# Fitting a nanobody to a Helicobacter DUF3240 protein

A glutamate on a helix of the target, a DUF3240 domain-containing protein from Helicobacter, offers its negative charge to arginines from separate loops of a designed nanobody. Every structure and outcome here is predicted, and none rests on a measurement.

Target sequence: MQNQTLSIDIYFKDTLKDAIVDMLLEDGYDDFFYIPCAKYASNFLLQSASEQVSGRQEYGLFRMFIDEQKAQFIINKLLQAFGKEDMRIYTHCTTQI

Starting nanobody: QGQLVESGGGLVQPGGSLRLSCADAGDGLSISILAWYRQAPGKERELVARIYPGGYTEYADFVKGRFTISRDNAKSTLYLQMNSLKPEDTAMYYCARRGLIGFRFSPRYWGQGTRVTVSA

Backbone model:
């Protein structure tokens, strides 16, 4: 049975960065990339003075490439552990060249 | 001083219950992975329970449904409800906040602990 390799993009509010890394590494997921980013949002979601001036929230992106079956497990655990309000996960099919 | 302070320990008969509390002066509990550990005399410190920022929980096998970890973010307090206590649960109980600075799998910050004694 052949599994597809997926790219998993984990967008997360920056304050959760250390907790997510800690969980991933402890569970044996030790090969992922970090890209700092910002999320533009409506004023309703902006809570700090810095966010209200800039119009954006500090976020991060973790990107990992993992077999489809393993991906479902870690995605479910991430959503349970950190919720859907401050974290979004997207998957993409990938082809390594 | 953002020190973790445990309370609620004491002497209890087998089958009894205790509720441990852990207070933190800082506001970081809502974004941290929090845990309870215990250490019996002559033994190494072991994980009892863990709670993630989104509310997901994990328990050591020996807990077998008897303990419940929870937190109240408004009060900056972590709890461990311990029911059906056994003499084997006698230990010093520590709360811990996990972080990633120099140590991949070790809690970086511990309280002084609270003693639980379950007399046979």
């Amino acid at each position: 049975m052949q599994n597809q390799t997926l790219s998993i993009d984990i967008y997360f509010k920056d304050t959760l960065k250390d907790a997510i890394v800690d969980m991933l590494l402890e569970d044996g997921y030790d090969d992922f990339f970090y890209i700092p980013c910002a999320k533009y949002a409506s004023n309703f979601l902006l809570q700090s003075a810095s966010e209200q001036v800039s119009g954006r929230q500090e976020y991060g992106l973790f990107r990992m490439f993992i077999d489809e079956q393993k991906a479902q497990f870690i995605i479910n655990k991430l959503l349970q552990a950190f919720g859907k309000e401050d974290m979004r996960i997207y998957t993409h099919c990938t082809t390594q060249i | 001083q953002g020190q973790l302070v445990e309370s609620g320990g004491g002497l209890v008969q087998p089958g009894g219950s205790l509720r441990l509390s852990c207070a933190d002066a800082g506001d970081g509990l809502s974004i941290s992975i929090l845990a309870w550990y215990r250490q019996a005399p002559g033994k190494e410190r072991e994980l009892v329970a863990r709670i993630y920022p989104g509310g997901y929980t994990e328990y050591a096998d020996f807990v077998k449904g008897r303990f419940t970890i929870s937190r109240d973010n408004a009060k900056s307090t972590l709890y461990l409800q311990m029911n059906s206590l056994k003499p084997e649960d006698t230990a010093m109980y520590y709360c811990a906040r996990r972080g990633l600075i120099g140590f991949r799998f070790s809690p970086r910050y511990w309280g002084q602990g609270t003693r639980v004694t379950v007399s046979a």

Numbering is sequential along each chain, with no antibody scheme applied. That glutamate is target Glu26, which forms salt bridges with binder Arg50 in CDR2 and Arg98 in CDR3. Nearby, CDR1 and CDR2 cover a nonpolar patch made of target Leu16, Ala19, Met23, Ala81 and Phe82. Each mutant carries changes to the running best, which is initially the starting nanobody.

## p.Pro53Met and p.Gly54Trp

Problem: In CDR2, Pro53 rests on target Leu16 and Phe82, while Gly54 makes a backbone-to-backbone hydrogen bond with target Ala81. Are methionine and tryptophan here good or bad for binding?

Solution: Bad, by prediction, so the starting design stays. No reliable pose emerges. The added bulk may not fit where the two backbones approach so closely.

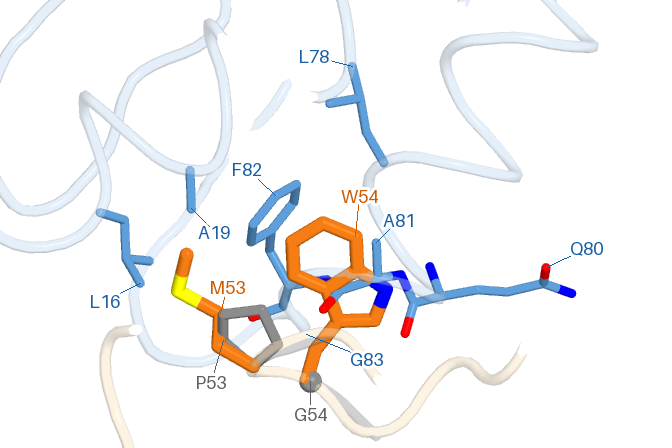
The changes p.Pro53Met and p.Gly54Trp are overlaid on the earlier pose, with old side chains gray, new ones orange, and target residues, including Leu16, Ala81 and Phe82, blue. Here and below, any dashes link polar atoms that lie close in one sampled model; a bond that most other predictions lack is treated as absent in the text.

## p.Tyr52Arg and p.Arg104Lys

Problem: Tyr52 in CDR2 lies against target Met23 and Ala81, and Arg104 in CDR3 grazes target Leu25 and Asp30. What do arginine at 52 and lysine at 104 do to the strength of the complex?

Solution: They are predicted to weaken it and are dropped. The mutant's placement is uncertain. Trading an aromatic ring for a charge over nonpolar surface is a plausible cause, though neither change is tested alone.

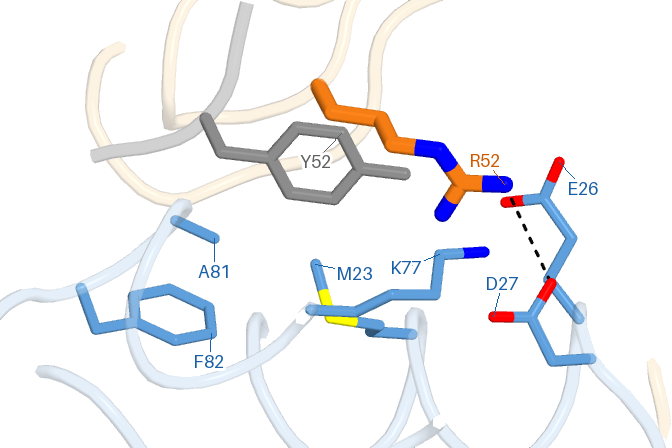
The change p.Tyr52Arg appears with target Met23, Glu26 and Ala81.

## p.Ile31Val and p.Pro53Phe

Problem: Ile31 in CDR1 touches target Thr15 and Leu16, and Pro53 meets target Leu16 and Phe82. Is it worth shortening the first to valine and enlarging the second to phenylalanine?

Solution: Probably not, since binding is predicted to fall. The running best stands. Both residues remain hydrophobic, so shape may be the trouble, but there is no dependable pose to check.

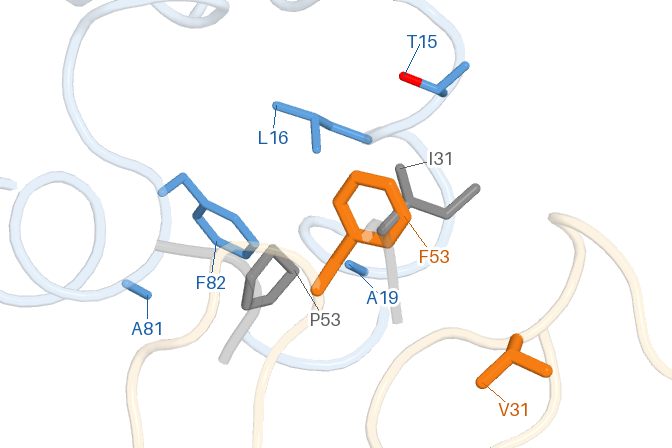
The changes p.Pro53Phe and p.Ile31Val appear with target Thr15, Leu16 and Phe82.

## p.Pro53Leu and p.Tyr56Glu

Problem: Pro53 sits on target Leu16 and Phe82, and its CDR2 neighbour Tyr56 leans on target Lys77, Gln80 and Ala81. What is the binding outcome of leucine and glutamate in their places?

Solution: A predicted reduction, so neither is kept. The binder finds no convincing position. Glutamate could in principle pair with the target lysine, but that may not repay the loss of tyrosine's broad ring.

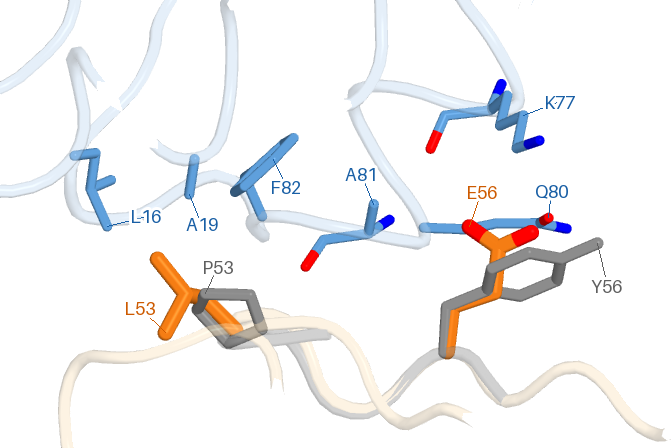
The changes p.Pro53Leu and p.Tyr56Glu are overlaid on the earlier pose beside target Leu16, Lys77, Gln80 and Phe82.

## p.Gly54Ser, p.Phe103Gly and p.Phe105Leu

Problem: Gly54 bonds to the backbone of target Ala81, while Phe103 and Phe105 in CDR3 have no lasting target contact. Are serine, glycine and leucine, respectively, good or bad for binding?

Solution: Good, the prediction says, and this mutant becomes the running best. Ser54 keeps the backbone bond, adds hydrogen bonds to the backbone of target Gln80 and Ala81, and nestles against target Ala81 and Phe82. Leu105 reaches target Leu25 and Glu26, while Gly103 stays unengaged. The small hydroxyl and the new leucine packing may both help, but their shares cannot be separated.

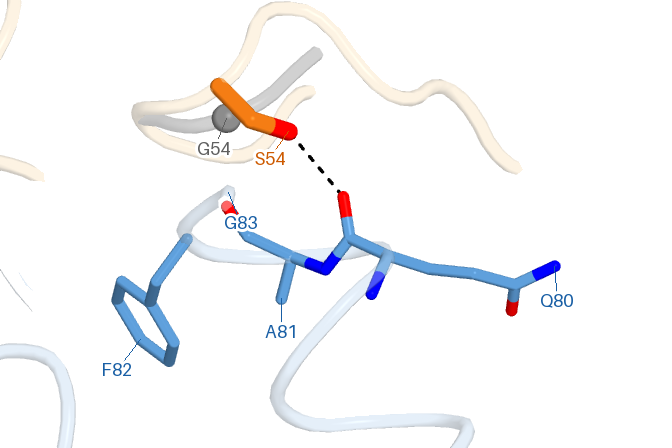
The change p.Gly54Ser appears with target Gln80, Ala81 and Phe82.

## p.Ile31Ser and p.Pro53Thr

Problem: Ile31 covers target Thr15 and Leu16, and Pro53 now rests on target Phe82. What do serine at 31 and threonine at 53 do to the strength of the complex?

Solution: They weaken it greatly in the prediction and are discarded. No trustworthy pose results. Putting hydroxyls at both positions may remove too much hydrophobic contact at once.

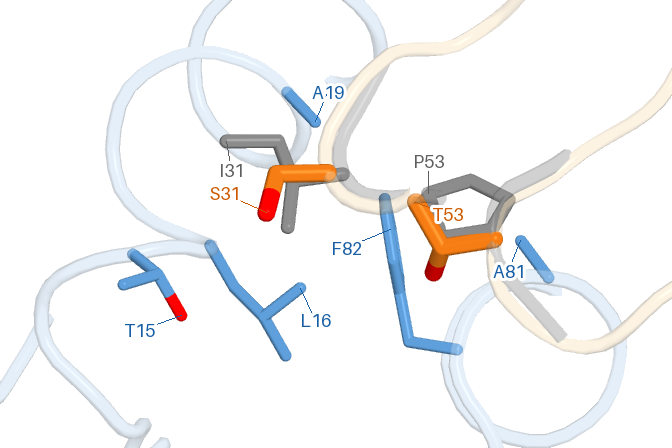
The changes p.Pro53Thr and p.Ile31Ser appear with target Thr15, Leu16 and Phe82.

## p.Pro53Thr and p.Glu58Asp

Problem: Pro53 contacts target Phe82, while Glu58 in CDR2 only brushes target Lys77. Are threonine and the shorter aspartate worth having?

Solution: Probably not in this design, where binding is predicted to fall sharply. The running best is unchanged. The mutant cannot be placed reliably, so contacts offer no explanation.

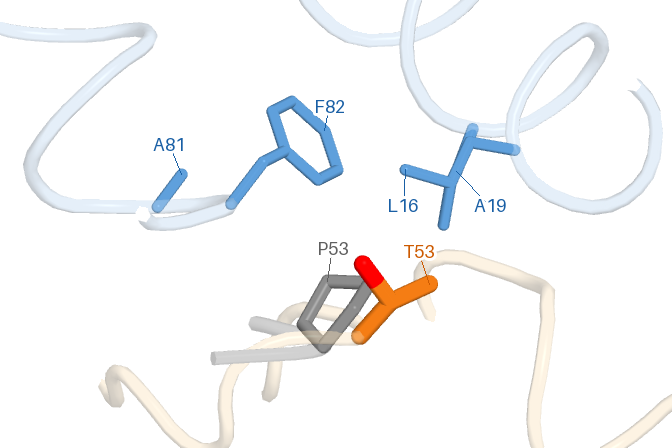
The change p.Pro53Thr appears with target Leu16, Ala19 and Phe82.

## p.Leu34Val and p.Gly99Arg

Problem: Leu34 in CDR1 makes no consistent target contact, and Gly99 in CDR3 skims target Asp22. What is the binding outcome of valine at 34 and arginine at 99?

Solution: A predicted improvement, and both join the running best. Val34 remains off the target, and Arg99 merely grazes target Asp18. Elsewhere, binder Ile33 gains contact with target Asp22, and binder Leu100 with target Lys17. The loops may settle differently, or a positive charge may suit this acidic stretch, but the changed residues' own contacts explain little.

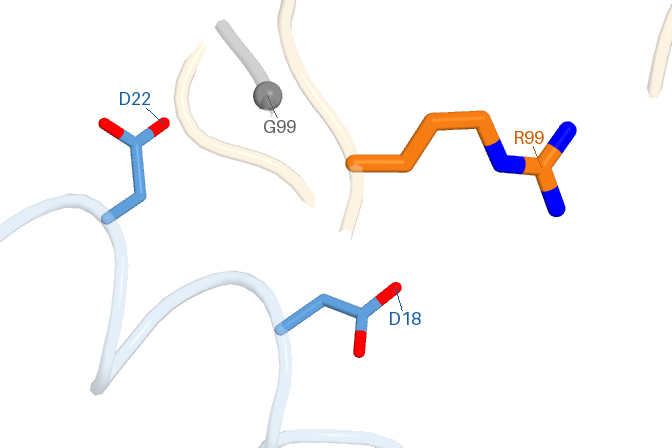
The change p.Gly99Arg appears with target Asp18 and Asp22.

## p.Ile33Tyr and p.Tyr56Arg

Problem: Ile33 in CDR1 fits against target Ala19, Asp22 and Met23, while Tyr56 touches and hydrogen-bonds to target Gln80. Are tyrosine at 33 and arginine at 56 good or bad for binding?

Solution: Very bad, as modelled, and both are left behind. The pose is unresolved. Tyrosine may crowd the helix at 33, and arginine may be a poor substitute for the ring at 56.

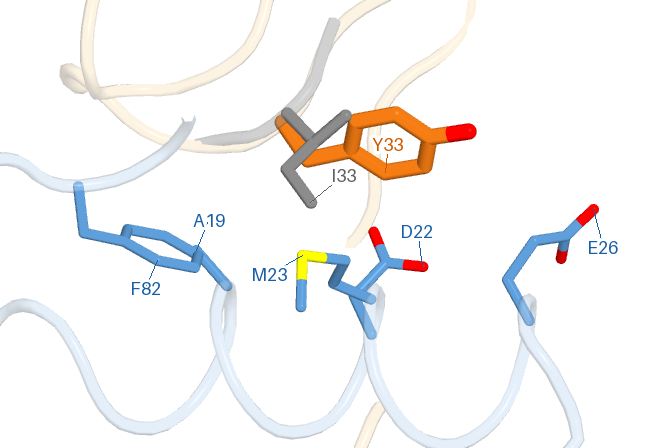
The change p.Ile33Tyr is overlaid on the earlier pose beside target Ala19, Asp22 and Met23.

## p.Ile31Asn and p.Leu105Tyr

Problem: Ile31 meets target Thr15 and Leu16, and Leu105 lies on target Asp22 and Leu25. What do asparagine and tyrosine there do to the strength of the complex?

Solution: They are expected to weaken it, so the running best holds. Asn31 keeps the same partners, but Tyr105 hardly reaches target Leu25. Binder Glu58 loses a salt bridge to target Lys77, and binder Leu100 loses its contact with target Lys17 and its backbone hydrogen bond to target Asp18. The larger ring may unsettle CDR3.

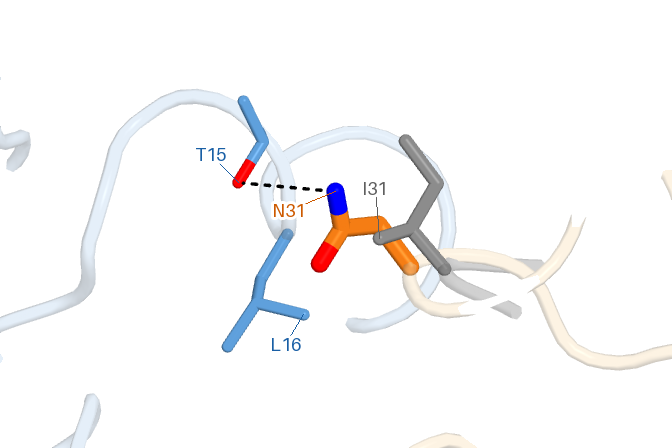
The change p.Ile31Asn appears with target Thr15 and Leu16.

## p.Tyr52Asn and p.Leu100Val

Problem: Tyr52 covers target Met23 and Ala81. Leu100 in CDR3 lies along target Lys17, Asp18 and Val21, with a backbone hydrogen bond to that aspartate. Is it worth shrinking them to asparagine and valine?

Solution: Probably not, as a large loss of binding is predicted. Neither is retained. There is no credible pose, but shorter side chains plausibly leave gaps under both loops.

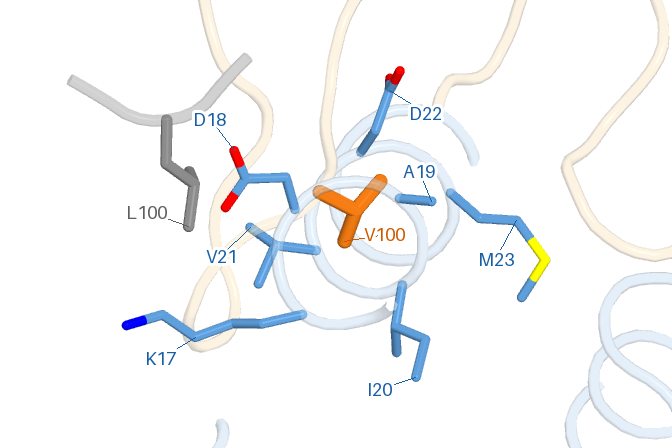
The change p.Leu100Val is overlaid on the earlier pose beside target Lys17, Asp18 and Val21.

## p.Ile33Leu and p.Arg108Ala

Problem: Ile33 presses on target Ala19, Asp22 and Met23, and Arg108 in CDR3 forms a salt bridge with target Glu26. What is the binding outcome of leucine at 33 and alanine at 108?

Solution: A steep predicted reduction, and the mutant is set aside. Leu33 lets go of target Ala19, and Ala108 has no stable partner. Binder Ile31 loses target Leu16, while binder Leu100 loses target Lys17 and its bond to target Asp18. The missing charge pair is a likely cost, though the altered branching at 33 may also matter.

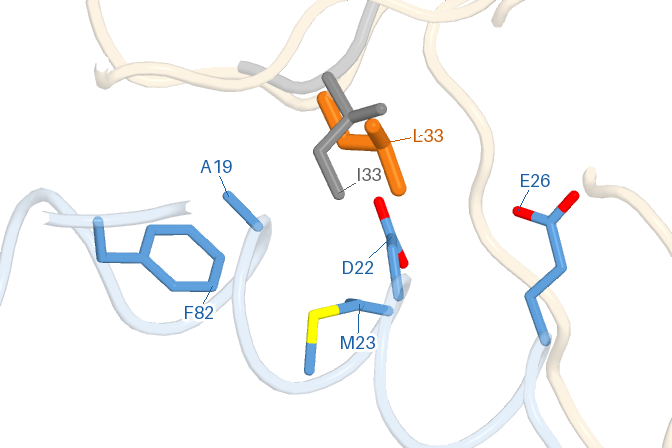
The change p.Ile33Leu appears with target Ala19, Asp22 and Met23.

## p.Ser54Ile and p.Leu105Lys

Problem: Ser54 hydrogen-bonds to the backbone of target Gln80 and Ala81, and Leu105 touches target Asp22 and Leu25. Are isoleucine and lysine in their places good or bad for binding?

Solution: Bad, by a wide predicted margin, so the running best stays. No firm pose is found. Isoleucine has no hydroxyl to offer the target backbone, and lysine's charge may sit poorly against the target leucine.

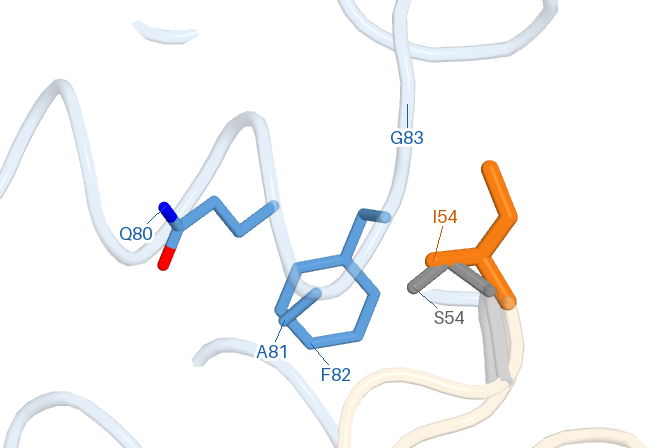
The change p.Ser54Ile appears with target Gln80, Ala81 and Phe82.

## p.Ile31Ser and p.Ser54Leu

Problem: Ile31 rests on target Thr15 and Leu16, while Ser54 engages target Gln80, Ala81 and Phe82. What do serine at 31 and leucine at 54 do to the strength of the complex?

Solution: They weaken the modelled complex severely and are not kept. Ser31 only skims target Thr15 and Ala19. Leu54 touches target Phe82 but has none of serine's hydrogen bonds. Binder Pro53 trades target Leu16 for Ala19, and binder Arg50 nears the similarly charged target Lys77. Lost bonds and thinner packing probably both contribute.

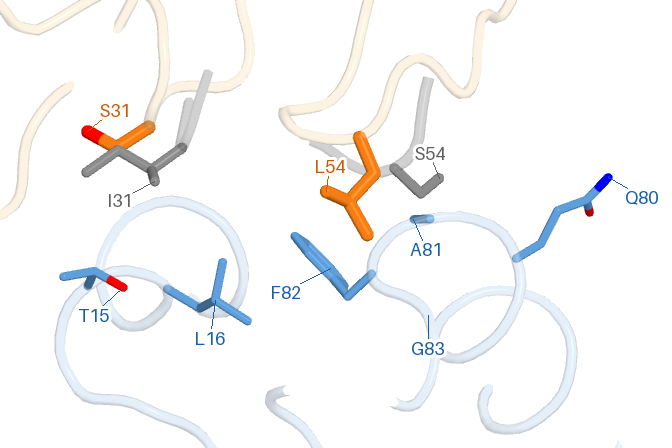
The changes p.Ser54Leu and p.Ile31Ser appear with target Thr15, Leu16, Ala81 and Phe82.

## p.Tyr52Pro and p.Tyr56Thr

Problem: Tyr52 lies on target Met23 and Ala81, and Tyr56 hydrogen-bonds to target Gln80. Is it worth exchanging them for proline and threonine?

Solution: Probably not, because predicted binding drops heavily. The tyrosines stay. The mutant has no well-defined placement, perhaps because removing both rings strips much of the contact surface from CDR2.

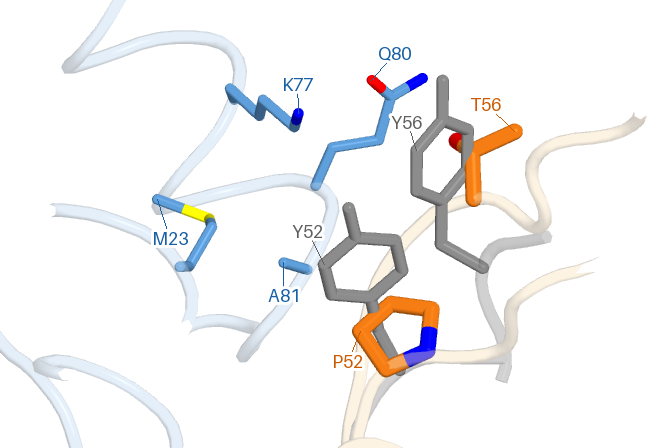
The changes p.Tyr52Pro and p.Tyr56Thr are overlaid on the earlier pose beside target Met23, Gln80 and Ala81.

## p.Ile31Ser and p.Pro53Ile

Problem: Ile31 touches target Thr15 and Leu16, and Pro53 touches target Leu16 and Phe82. What is the binding outcome of serine at 31 with isoleucine at 53?

Solution: A large computed reduction, leaving the running best in place. Without a reliable pose, one can only suspect that extra bulk at 53 fails to replace the packing given up at 31.

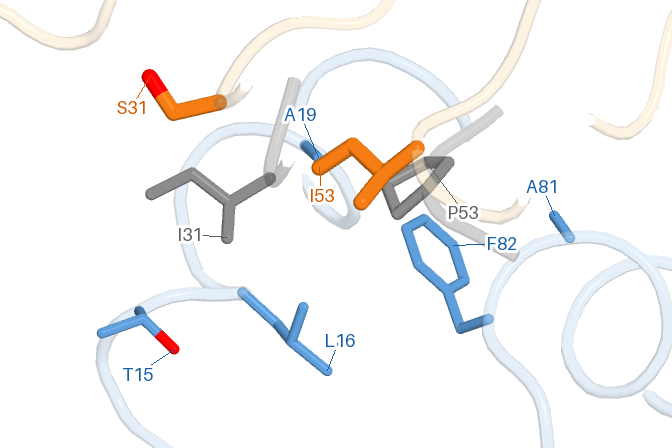
The changes p.Pro53Ile and p.Ile31Ser appear with target Thr15, Leu16 and Phe82.

## p.Pro53Thr and p.Glu58Asp

Problem: This pair now enters a binder carrying Val34 and Arg99. Here Pro53 rests on target Leu16 and Phe82, and Glu58 forms a salt bridge with target Lys77. Are threonine and aspartate good or bad for binding?

Solution: Good, by prediction, and the mutant becomes the running best. The pose shifts, with Thr53 touching and hydrogen-bonding to target Asp22. Asp58 keeps the salt bridge, although it nears the negative target Asp27. Binder Arg50 gains a salt bridge to that aspartate, binder Ile33 trades target Ala19 for Glu26, and binder Ile31 leaves target Thr15 and Leu16.

The new polar contacts seem to outweigh the lost packing. Since the same pair fares far worse without Val34 and Arg99, its value appears to depend on the surrounding loops.

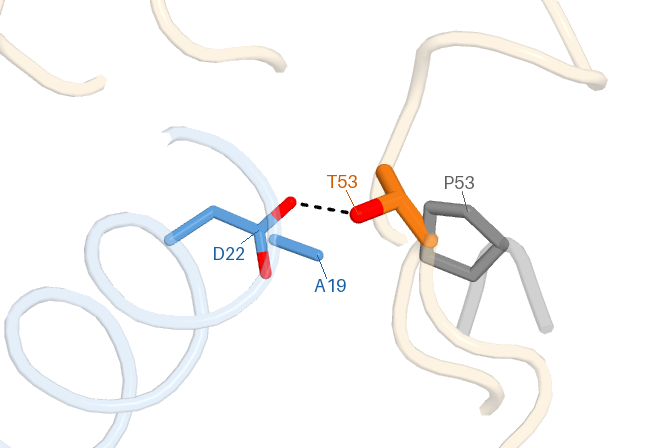
The change p.Pro53Thr appears with target Ala19 and Asp22, with the old binder overlaid on the new pose.

## p.Ser54Thr and p.Leu105Tyr

Problem: Ser54 now leans on target Phe82, and Leu105 spans target Asp22, Leu25 and Glu26. What do threonine at 54 and tyrosine at 105 do to the strength of the complex?

Solution: They are predicted to weaken it greatly, and both are dropped. Thr54 still meets target Phe82. Tyr105 touches target Leu25 and hydrogen-bonds to its backbone, but gives up the acidic neighbours. Binder Thr53 loses its packing against target Asp22, and binder Leu100 moves from target Asp18 to Asp22. A new hydrogen bond apparently cannot make up for a disturbed fit.

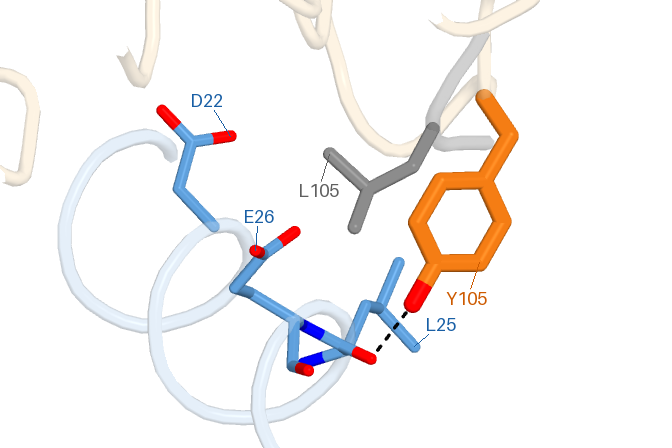
The change p.Leu105Tyr appears with target Asp22, Leu25 and Glu26.

## What this target wants from a binder

The overall best carries p.Leu34Val, p.Pro53Thr, p.Gly54Ser, p.Glu58Asp, p.Gly99Arg, p.Phe103Gly and p.Phe105Leu. It is predicted to bind far better than the start, with a confidently modelled interface.

Final nanobody: QGQLVESGGGLVQPGGSLRLSCADAGDGLSISIVAWYRQAPGKERELVARIYTSGYTDYADFVKGRFTISRDNAKSTLYLQMNSLKPEDTAMYYCARRRLIGGRLSPRYWGQGTRVTVSA

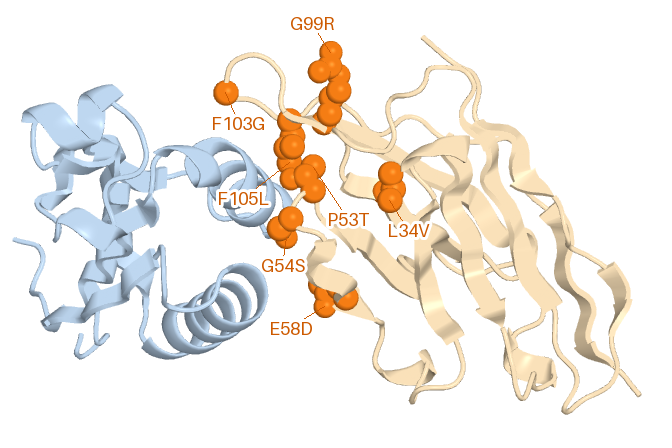
The whole final complex shows the target in pale blue and the binder in pale orange, with side chains that differ from the start as orange spheres.

The predictions favor positive charge around target Glu26, supplied by binder Arg50, Arg98 and Arg108, and an acidic residue at binder position 58 facing target Lys77. They also favor tyrosines at binder positions 52 and 56. Both rings cover target Met23, while the first hydrogen-bonds to target Asp27 and Lys77 and the second to target Gln80.

Aliphatic side chains at binder Ile33, Leu100 and Leu105 suit the target helix from Asp18 to Glu26. Small polar residues suit the CDR2 turn: Ser54 beside target Phe82 and, with Val34 and Arg99 present, Thr53 against target Asp22.

Because the changes come in groups, the cautions about single positions are inferences. The predictions favor avoiding anything larger than serine at binder position 54, large hydrophobic residues at 53, tyrosine or lysine at 105, and the loss of Tyr52, Tyr56 or Arg108.